Designing a nanobody against a DUF6894 family protein

The target is a DUF6894 family protein from Alphaproteobacteria: MPRFFMHLVDGVDRILDPEGVEMPREAVEGYALRCARDCIAGDVRRGDIDFSYRIEVRDEADRLVHRLEFKDAVTIMTAPRVRPGTASSRSG

The starting nanobody, numbered sequentially along its chain, is: EVQLVESGGGLVQAGESLRLSCAASGSISSINQAGWYRQPPGKQREGVAAIRGGIFLSYAESVKGRFAISKANAKNTVYLQMNSLRPEDTAVYYCKVRNRGVYYWGQGTQVTVSS

This is the structural model for those sequences.
Amino acid sequence: MPRFFMHLVDGVDRILDPEGVEMPREAVEGYALRCARDCIAGDVRRGDIDFSYRIEVRDEADRLVHRLEFKDAVTIMTAPRVRPGTASSRSG
Amino acid sequence: EVQLVESGGGLVQAGESLRLSCAASGSISSINQAGWYRQPPGKQREGVAAIRGGIFLSYAESVKGRFAISKANAKNTVYLQMNSLRPEDTAVYYCKVRNRGVYYWGQGTQVTVSS
């Protein structure tokens, strides 16, 4: 099982993953997404949304395998939408 | 504004342990990202340990296996447990906390390890 290291980077500082996690290569993107979303959720509970981070995933040879910007880990919706057919299909 | 106060430094013998504390106060509800840095005599400040959330942990190679960073959110406090201390660990230790994109530093606490 290959080992991948999930480094947290914000352009000022880095928090390196010293141990890494064993997983198949195809699981890397989903794992990075969950890591980013866990961080974002914690920030939201504190009243903040902070997209200044990214996760850089590296293999045992220190090669970049995947890069995930926090802004790409979630979708922001700021306005409701009313679908044209939905309102007309609701009868009382 | 956020204020950070380090404590727990002192003079110890090689092989002994110390636990540093960094208490945060002011406009901060909880600590999410923090780190410890040190400045040895006559040298530049260097990173020692860092934590973000519960899953991102980093240590300088020279302290791996001997030092542990942790935090207690209920106390707004970050800790550095320093075991098996060596004379080369002698330094002023500073905590750094990131809050809403801004990094804050403590005043430093002196750790002196004699042989």

All structures and binding outcomes here are computational predictions, not measurements.

What does changing the binder's serine 30 to glycine, in CDR1, do to affinity for the target? Prediction: It leaves it about the same. Ser30 hydrogen-bonds to the target's Arg46, and glycine does so through its backbone, which may make up for the missing hydroxyl. The starting design remains the template, meaning the best design so far, on which each mutant is built and against which it is judged.

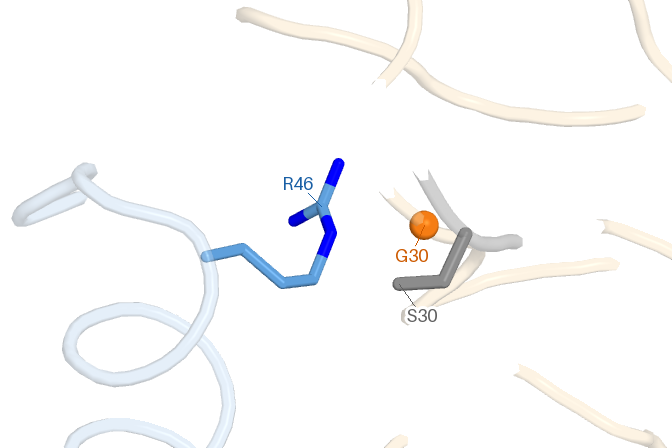
Serine 30 to glycine beside target Arg46, with the old side chain in gray, the new in orange and the target in blue. In every panel, a dashed line is a polar contact in that particular model; some don't hold up in repeat predictions, and the text doesn't count them.

Is arginine 98 to lysine, in CDR3, likely to make the binder stickier? Prediction: Yes, much stickier. Both residues form salt bridges with the target's Asp10 and Asp50, hydrogen-bond to its Ser52 and Tyr53, and lie against that tyrosine. Elsewhere, binder Ser30 loses its hydrogen bond, and binder Ser58 stops resting on target Ile15 and Leu16. The contacts do not explain the gain, though lysine's compact charged tip may fit this acidic site better. Lys98 joins the template.

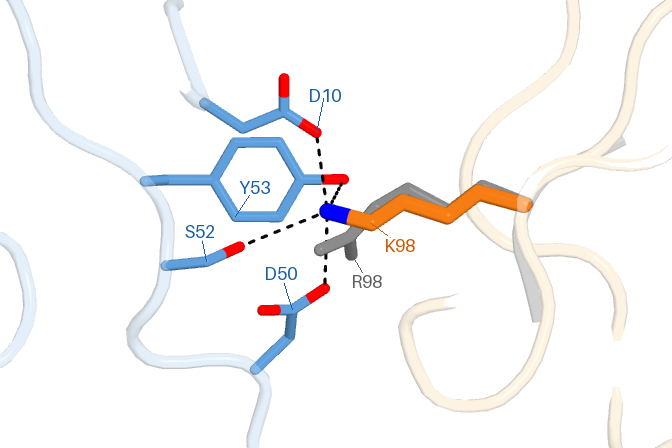
Arginine 98 to lysine among target Asp10, Asp50, Ser52 and Tyr53.

Would the glutamine 33 to isoleucine mutant, in CDR1, bind better or worse than the template? Prediction: Far worse. Gln33 rests against the target's Ile15 and Tyr53 and hydrogen-bonds to the latter. Isoleucine adds contact with target Leu8 and Cys39 but cannot make that bond. The binder shifts, and its Arg52 and Lys98 also lose their hydrogen bonds to Tyr53. Extra nonpolar contact seems a poor trade for this polar network.

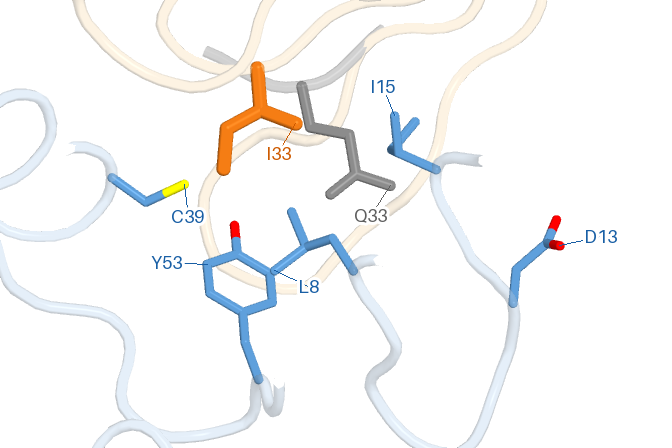
Glutamine 33 to isoleucine near target Leu8, Ile15, Cys39 and Tyr53.

Do asparagine 32 to tyrosine and serine 58 to leucine together improve binding? Prediction: No, they make it much worse. In the template, binder Asn32 leans on the target's Arg46, and Ser58, in CDR2, hydrogen-bonds to the backbone of target Leu16. The mutant cannot be placed reliably on the target. Tyrosine may be too bulky, and leucine has no hydroxyl to offer, but either edit could be responsible.

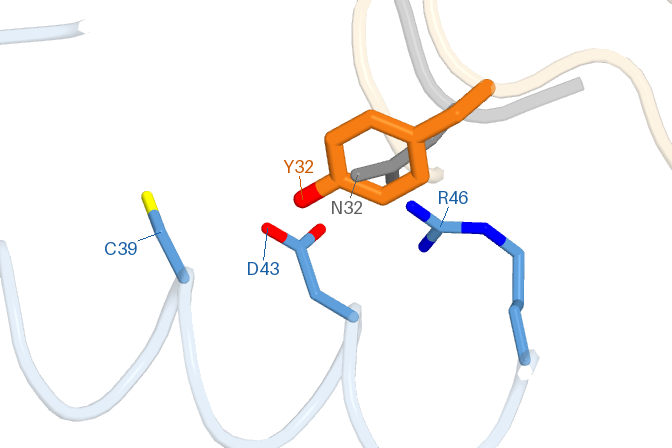
Asparagine 32 to tyrosine near target Cys39, Asp43 and Arg46.

Consider isoleucine 55 to glutamine, in CDR2: does binding drop? Prediction: Yes, steeply. The binder's Ile55 sits against Cys35 on a target helix. With glutamine, no dependable complex emerges, so its contacts are unknown. A polar amide is plausibly a poor cover for this nonpolar spot.

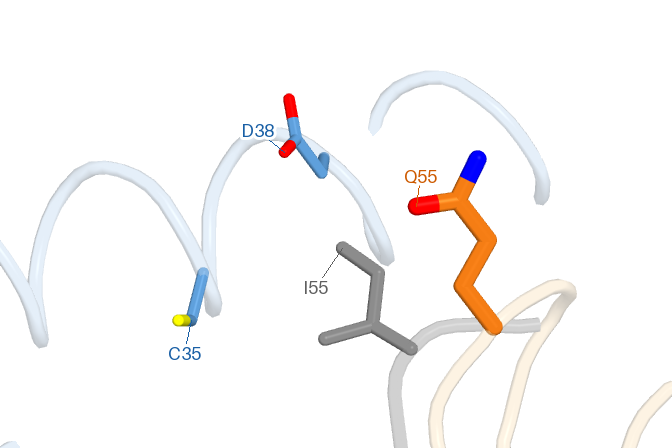
Isoleucine 55 to glutamine, overlaid on the template's pose, near target Cys35 and Asp38.

Should a mutant with serine 30 to leucine and arginine 52 to threonine bind worse than the template? Prediction: Yes, far worse. Binder Ser30 rests on the target's Arg46. Binder Arg52, in CDR2, sits near that like charge, but it forms a salt bridge with target Asp43, touches Leu8 and Tyr53, and hydrogen-bonds to the tyrosine. The mutant's position is uncertain. Threonine lacks arginine's reach and charge, a likely cost, although the two edits cannot be separated.

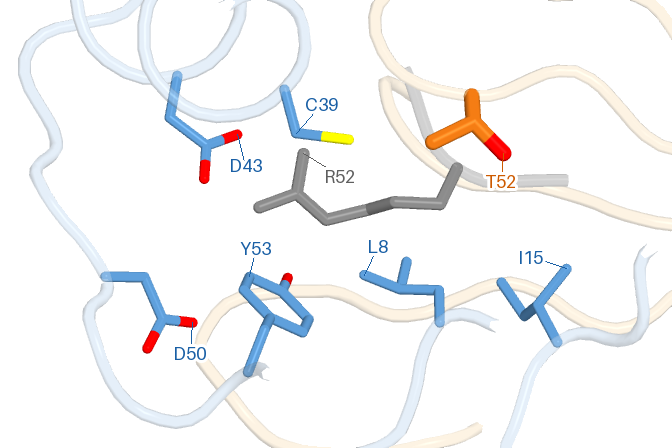
Arginine 52 to threonine near target Leu8, Asp43 and Tyr53.

What does lysine 98 to tyrosine do to affinity? Prediction: It reduces it greatly. No trustworthy arrangement is found for this mutant. Lysine, like arginine before it, places a positive charge between the target's Asp10 and Asp50. A neutral ring cannot form those salt bridges, which suggests that the charge matters.

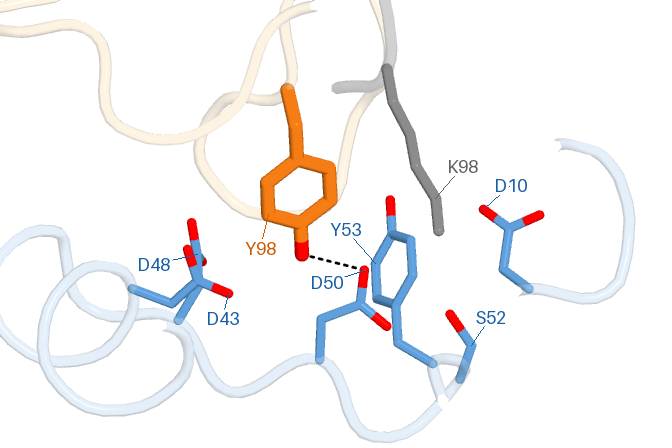
Lysine 98 to tyrosine near target Asp10, Asp50, Ser52 and Tyr53.

Is tyrosine 103 to asparagine, in CDR3, likely to make the binder stickier? Prediction: No, much less sticky. Binder Tyr103 hydrogen-bonds to the target's Asp10 and lies across the loop holding Asp10, Val12 and Asp13. The mutant has no well-defined placement. Asparagine can form hydrogen bonds too, but probably lacks the length and broad face to cover this loop.

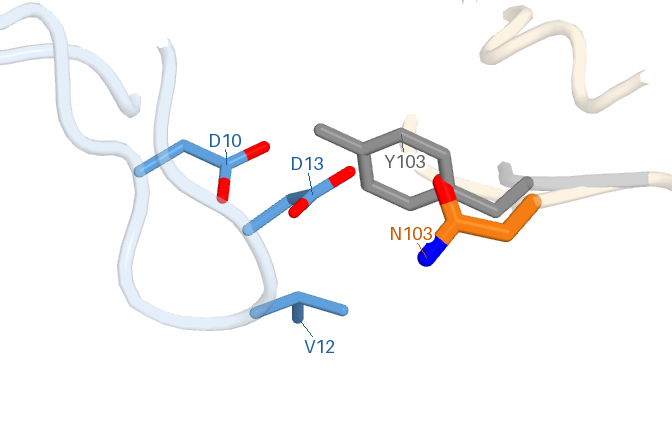
Tyrosine 103 to asparagine, overlaid on the template's pose, beside target Asp10, Val12 and Asp13.

Would the phenylalanine 56 to tyrosine mutant, in CDR2, bind better or worse than the template? Prediction: Worse. Binder Phe56 nestles among the target's Leu8, Cys39 and Ile55. Tyrosine keeps the first two, trades target Ile55 for Ile15, and hydrogen-bonds to the backbone of target Met6. That bond may not repay the cost of putting a hydroxyl in an oily pocket.

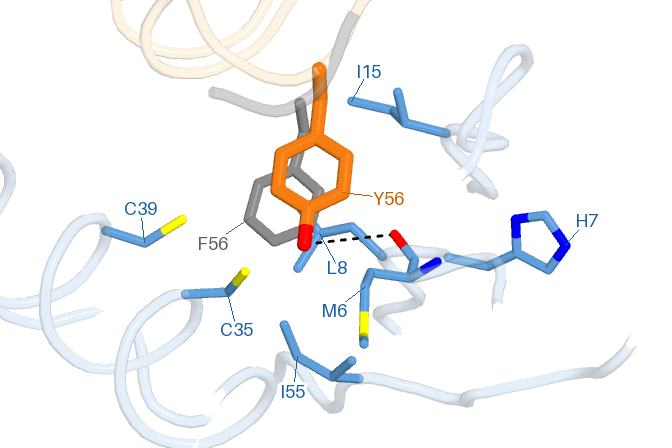
Phenylalanine 56 to tyrosine among target Met6, Leu8, Ile15, Cys39 and Ile55.

Does phenylalanine 56 to methionine improve binding? Prediction: No, it makes it far worse. Methionine is nonpolar, as are the target's Leu8, Cys39 and Ile55, yet the modelled binder finds no reliable seat. Taken with the milder loss for tyrosine, this suggests that the pocket favors a rigid, flat ring as well as nonpolar chemistry.

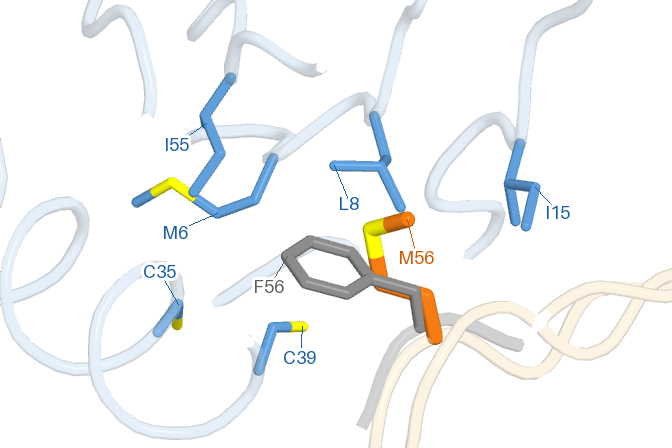
Phenylalanine 56 to methionine, overlaid on the template's pose, near target Leu8, Cys39 and Ile55.

With asparagine 32 to aspartate and tyrosine 103 to alanine, does binding drop? Prediction: Yes, sharply. The resulting complex is too uncertain to read. Alanine removes the ring covering the target's Asp10, Val12 and Asp13, while aspartate puts a negative charge where Asn32 meets target Arg46. The earlier loss at position 103 makes alanine a suspect, but aspartate's own effect is unknown.

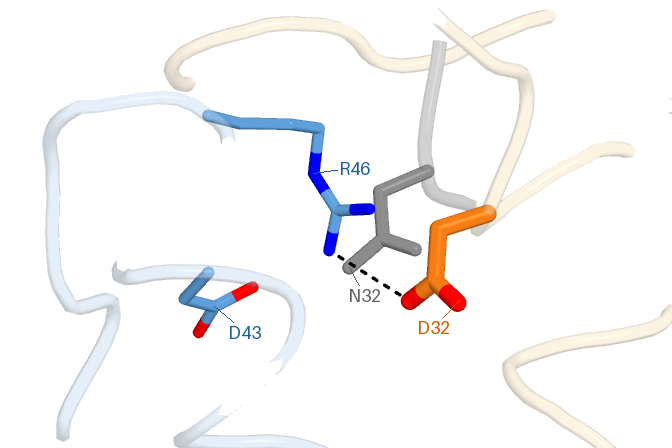
Asparagine 32 to aspartate near target Asp43 and Arg46.

Should glycine 101 to alanine plus tyrosine 103 to serine, both in CDR3, bind worse than the template? Prediction: Yes, much worse. Binder Gly101 only grazes the target's Asp50, whereas Tyr103 covers the target's Asp10 loop. Again the binder cannot be placed with confidence. Every smaller replacement for Tyr103 has accompanied a large loss, though alanine could also strain CDR3.

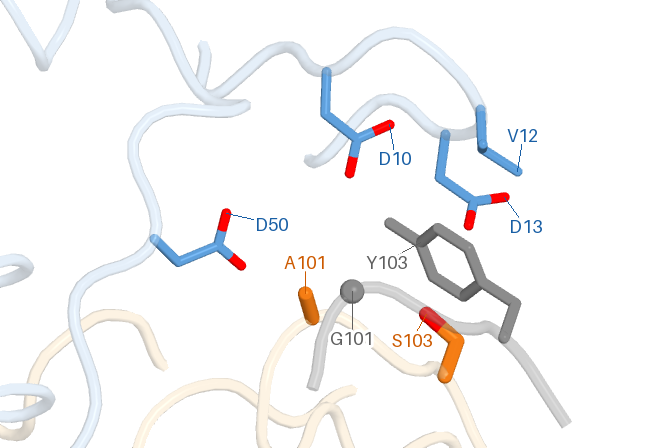
Glycine 101 to alanine and tyrosine 103 to serine, with target Asp10, Val12, Asp13 and Asp50.

What does asparagine 32 to serine do to affinity? Prediction: It raises it. Where asparagine presses on the target's Arg46, serine only brushes it. Meanwhile the binder's Ile55 gains contact with target Met6 and Tyr31. A smaller residue here may let CDR2 settle more closely against the target. Ser32 joins Lys98 in the template.

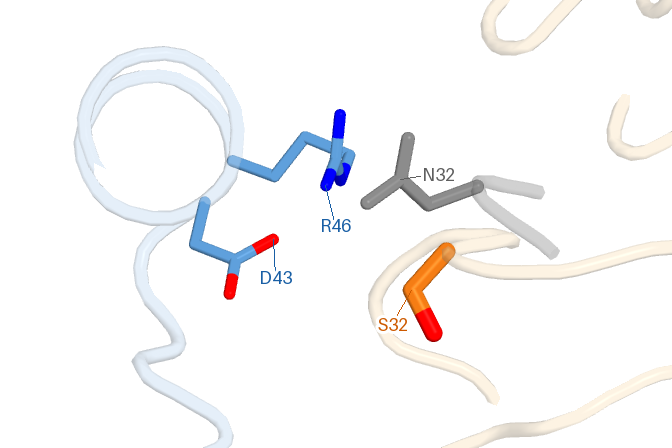
Asparagine 32 to serine near target Asp43 and Arg46.

Are serine 30 to alanine and serine 32 to asparagine likely to make the binder stickier? Prediction: No, far less sticky. Ala30 keeps contact with the target's Arg46 and adds a backbone hydrogen bond to it. The restored Asn32 leans on Arg46 again, and binder Ile55 loses target Met6 and Tyr31. Undoing the previous gain probably accounts for part of the loss, and alanine may add to it.

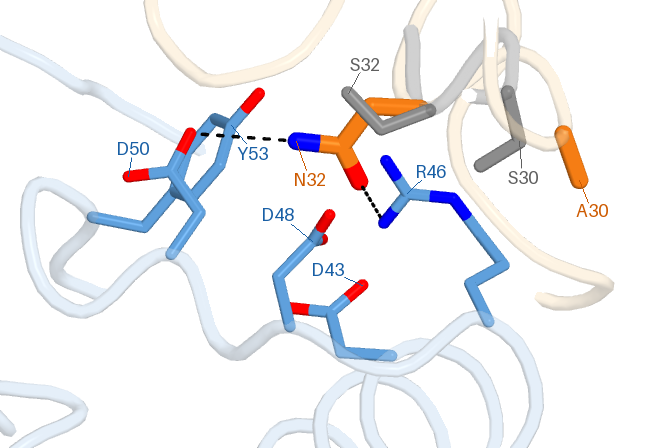
Serine 30 to alanine and serine 32 to asparagine near target Asp43 and Arg46.

Would a mutant with glycine 54 to serine and isoleucine 55 to phenylalanine, in CDR2, bind better or worse than the template? Prediction: Better. Gly54 has no steady contact, but serine hydrogen-bonds to the target's Asp38 through both its side chain and its backbone. Phe55 gives up isoleucine's contact with target Met6, keeps Tyr31 and Cys35, and spreads along the helix to Arg34 and Asp38. Either the new bonds or the broader cover could help, and both edits enter the template.

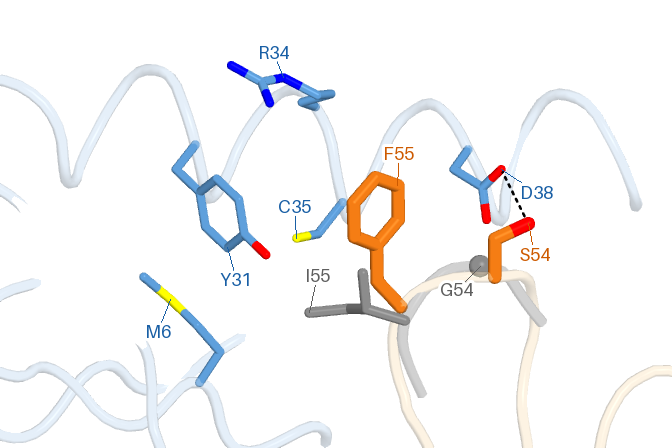
Glycine 54 to serine and isoleucine 55 to phenylalanine, with target Met6, Tyr31, Arg34, Cys35 and Asp38.

Does phenylalanine 55 to arginine improve binding? Prediction: No, it makes it worse. Arginine still touches the target's Cys35 and Asp38 and forms a salt bridge with the aspartate. However, it loses target Tyr31 and Arg34, and binder Ser54 loses its backbone bond to Asp38. As with glutamine, a polar side chain seems to suit this helix face less than a nonpolar one.

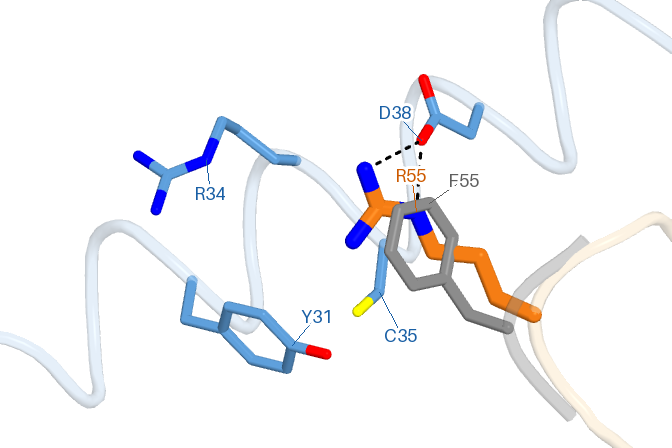
Phenylalanine 55 to arginine beside target Tyr31, Arg34, Cys35 and Asp38.

With leucine 57 to isoleucine, in CDR2, does binding drop? Prediction: No, it holds about steady. Both side chains only skim the target's Ile15 and Pro18, so a change in branching probably has little to disturb. The template keeps Leu57.

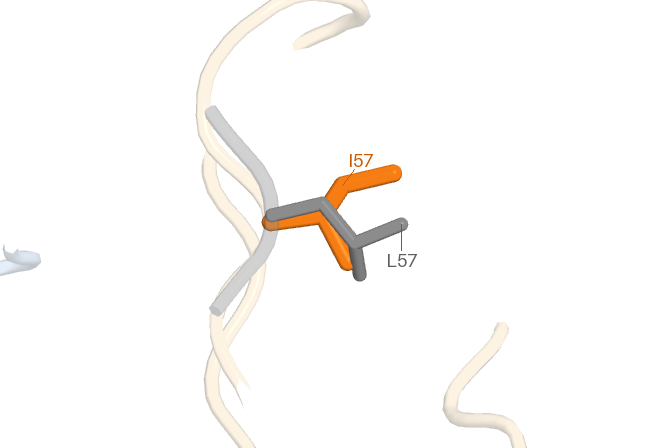
Leucine 57 to isoleucine, with no target residue close enough to be drawn.

Should serine 30 to lysine plus glycine 53 to alanine bind worse than the template? Prediction: Yes, worse. Lys30 keeps serine's contact with the target's Arg46 and hydrogen-bonds to its backbone. Gly53, in CDR2, is only in faint contact with target Asp38, while alanine meets target Cys39. Binder Phe55 loses target Arg34. Lysine's charge beside an arginine, or a methyl nudging CDR2, could explain the loss, but neither is tested alone.

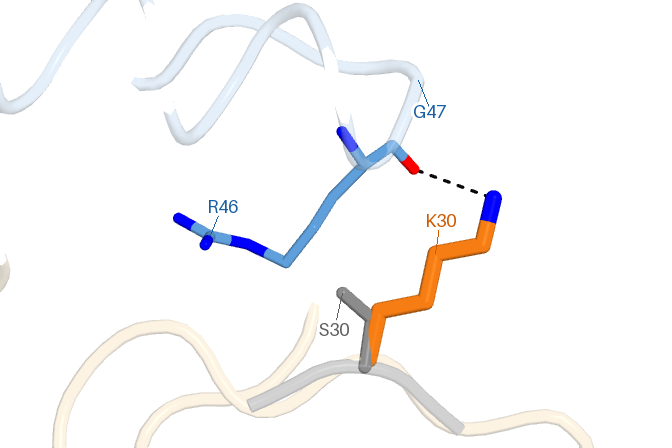
Serine 30 to lysine beside target Arg46 and Gly47.

The best design overall carries asparagine 32 to serine, glycine 54 to serine, isoleucine 55 to phenylalanine and arginine 98 to lysine. It has a confidently modelled interface and is predicted to bind far better than the start.

Its sequence is: EVQLVESGGGLVQAGESLRLSCAASGSISSISQAGWYRQPPGKQREGVAAIRGSFFLSYAESVKGRFAISKANAKNTVYLQMNSLRPEDTAVYYCKVKNRGVYYWGQGTQVTVSS

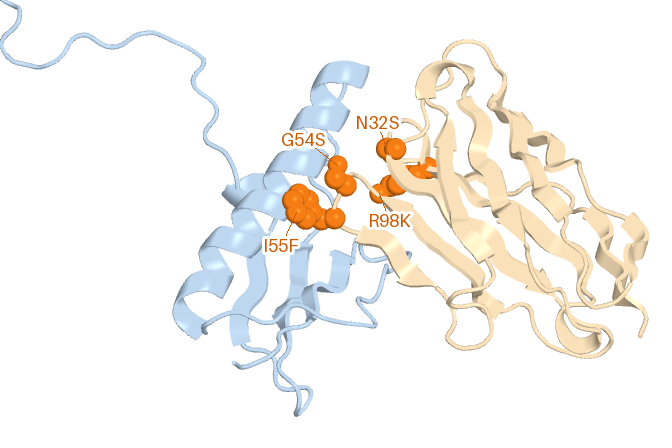
The final complex, with the target pale blue, the binder pale orange and the changed side chains as orange spheres.

For this target, the predictions favor rings on the nonpolar surfaces: binder Phe56 in the pocket around target Leu8, Cys39 and Ile55, binder Phe55 along the helix near Cys35, and binder Tyr103 over the Asp10 loop. They favor a positive charge at binder position 98, preferably lysine, between target Asp10 and Asp50. Binder Gln33, Arg52 and Lys98 all hydrogen-bond to target Tyr53, and Arg52 also pairs with target Asp43. Serine suits binder position 32 and, alongside Phe55, position 54. Binder Tyr37 and Lys96 engage target Asp13 but remain untested.

The predictions argue against polar side chains at binder position 55, a hydroxyl or a flexible chain at 56, a neutral ring at 98, small residues at 103, and trading the hydrogen bond at 33 for nonpolar contact. A new hydrogen bond or salt bridge is not enough to expect tighter binding when it displaces a good fit.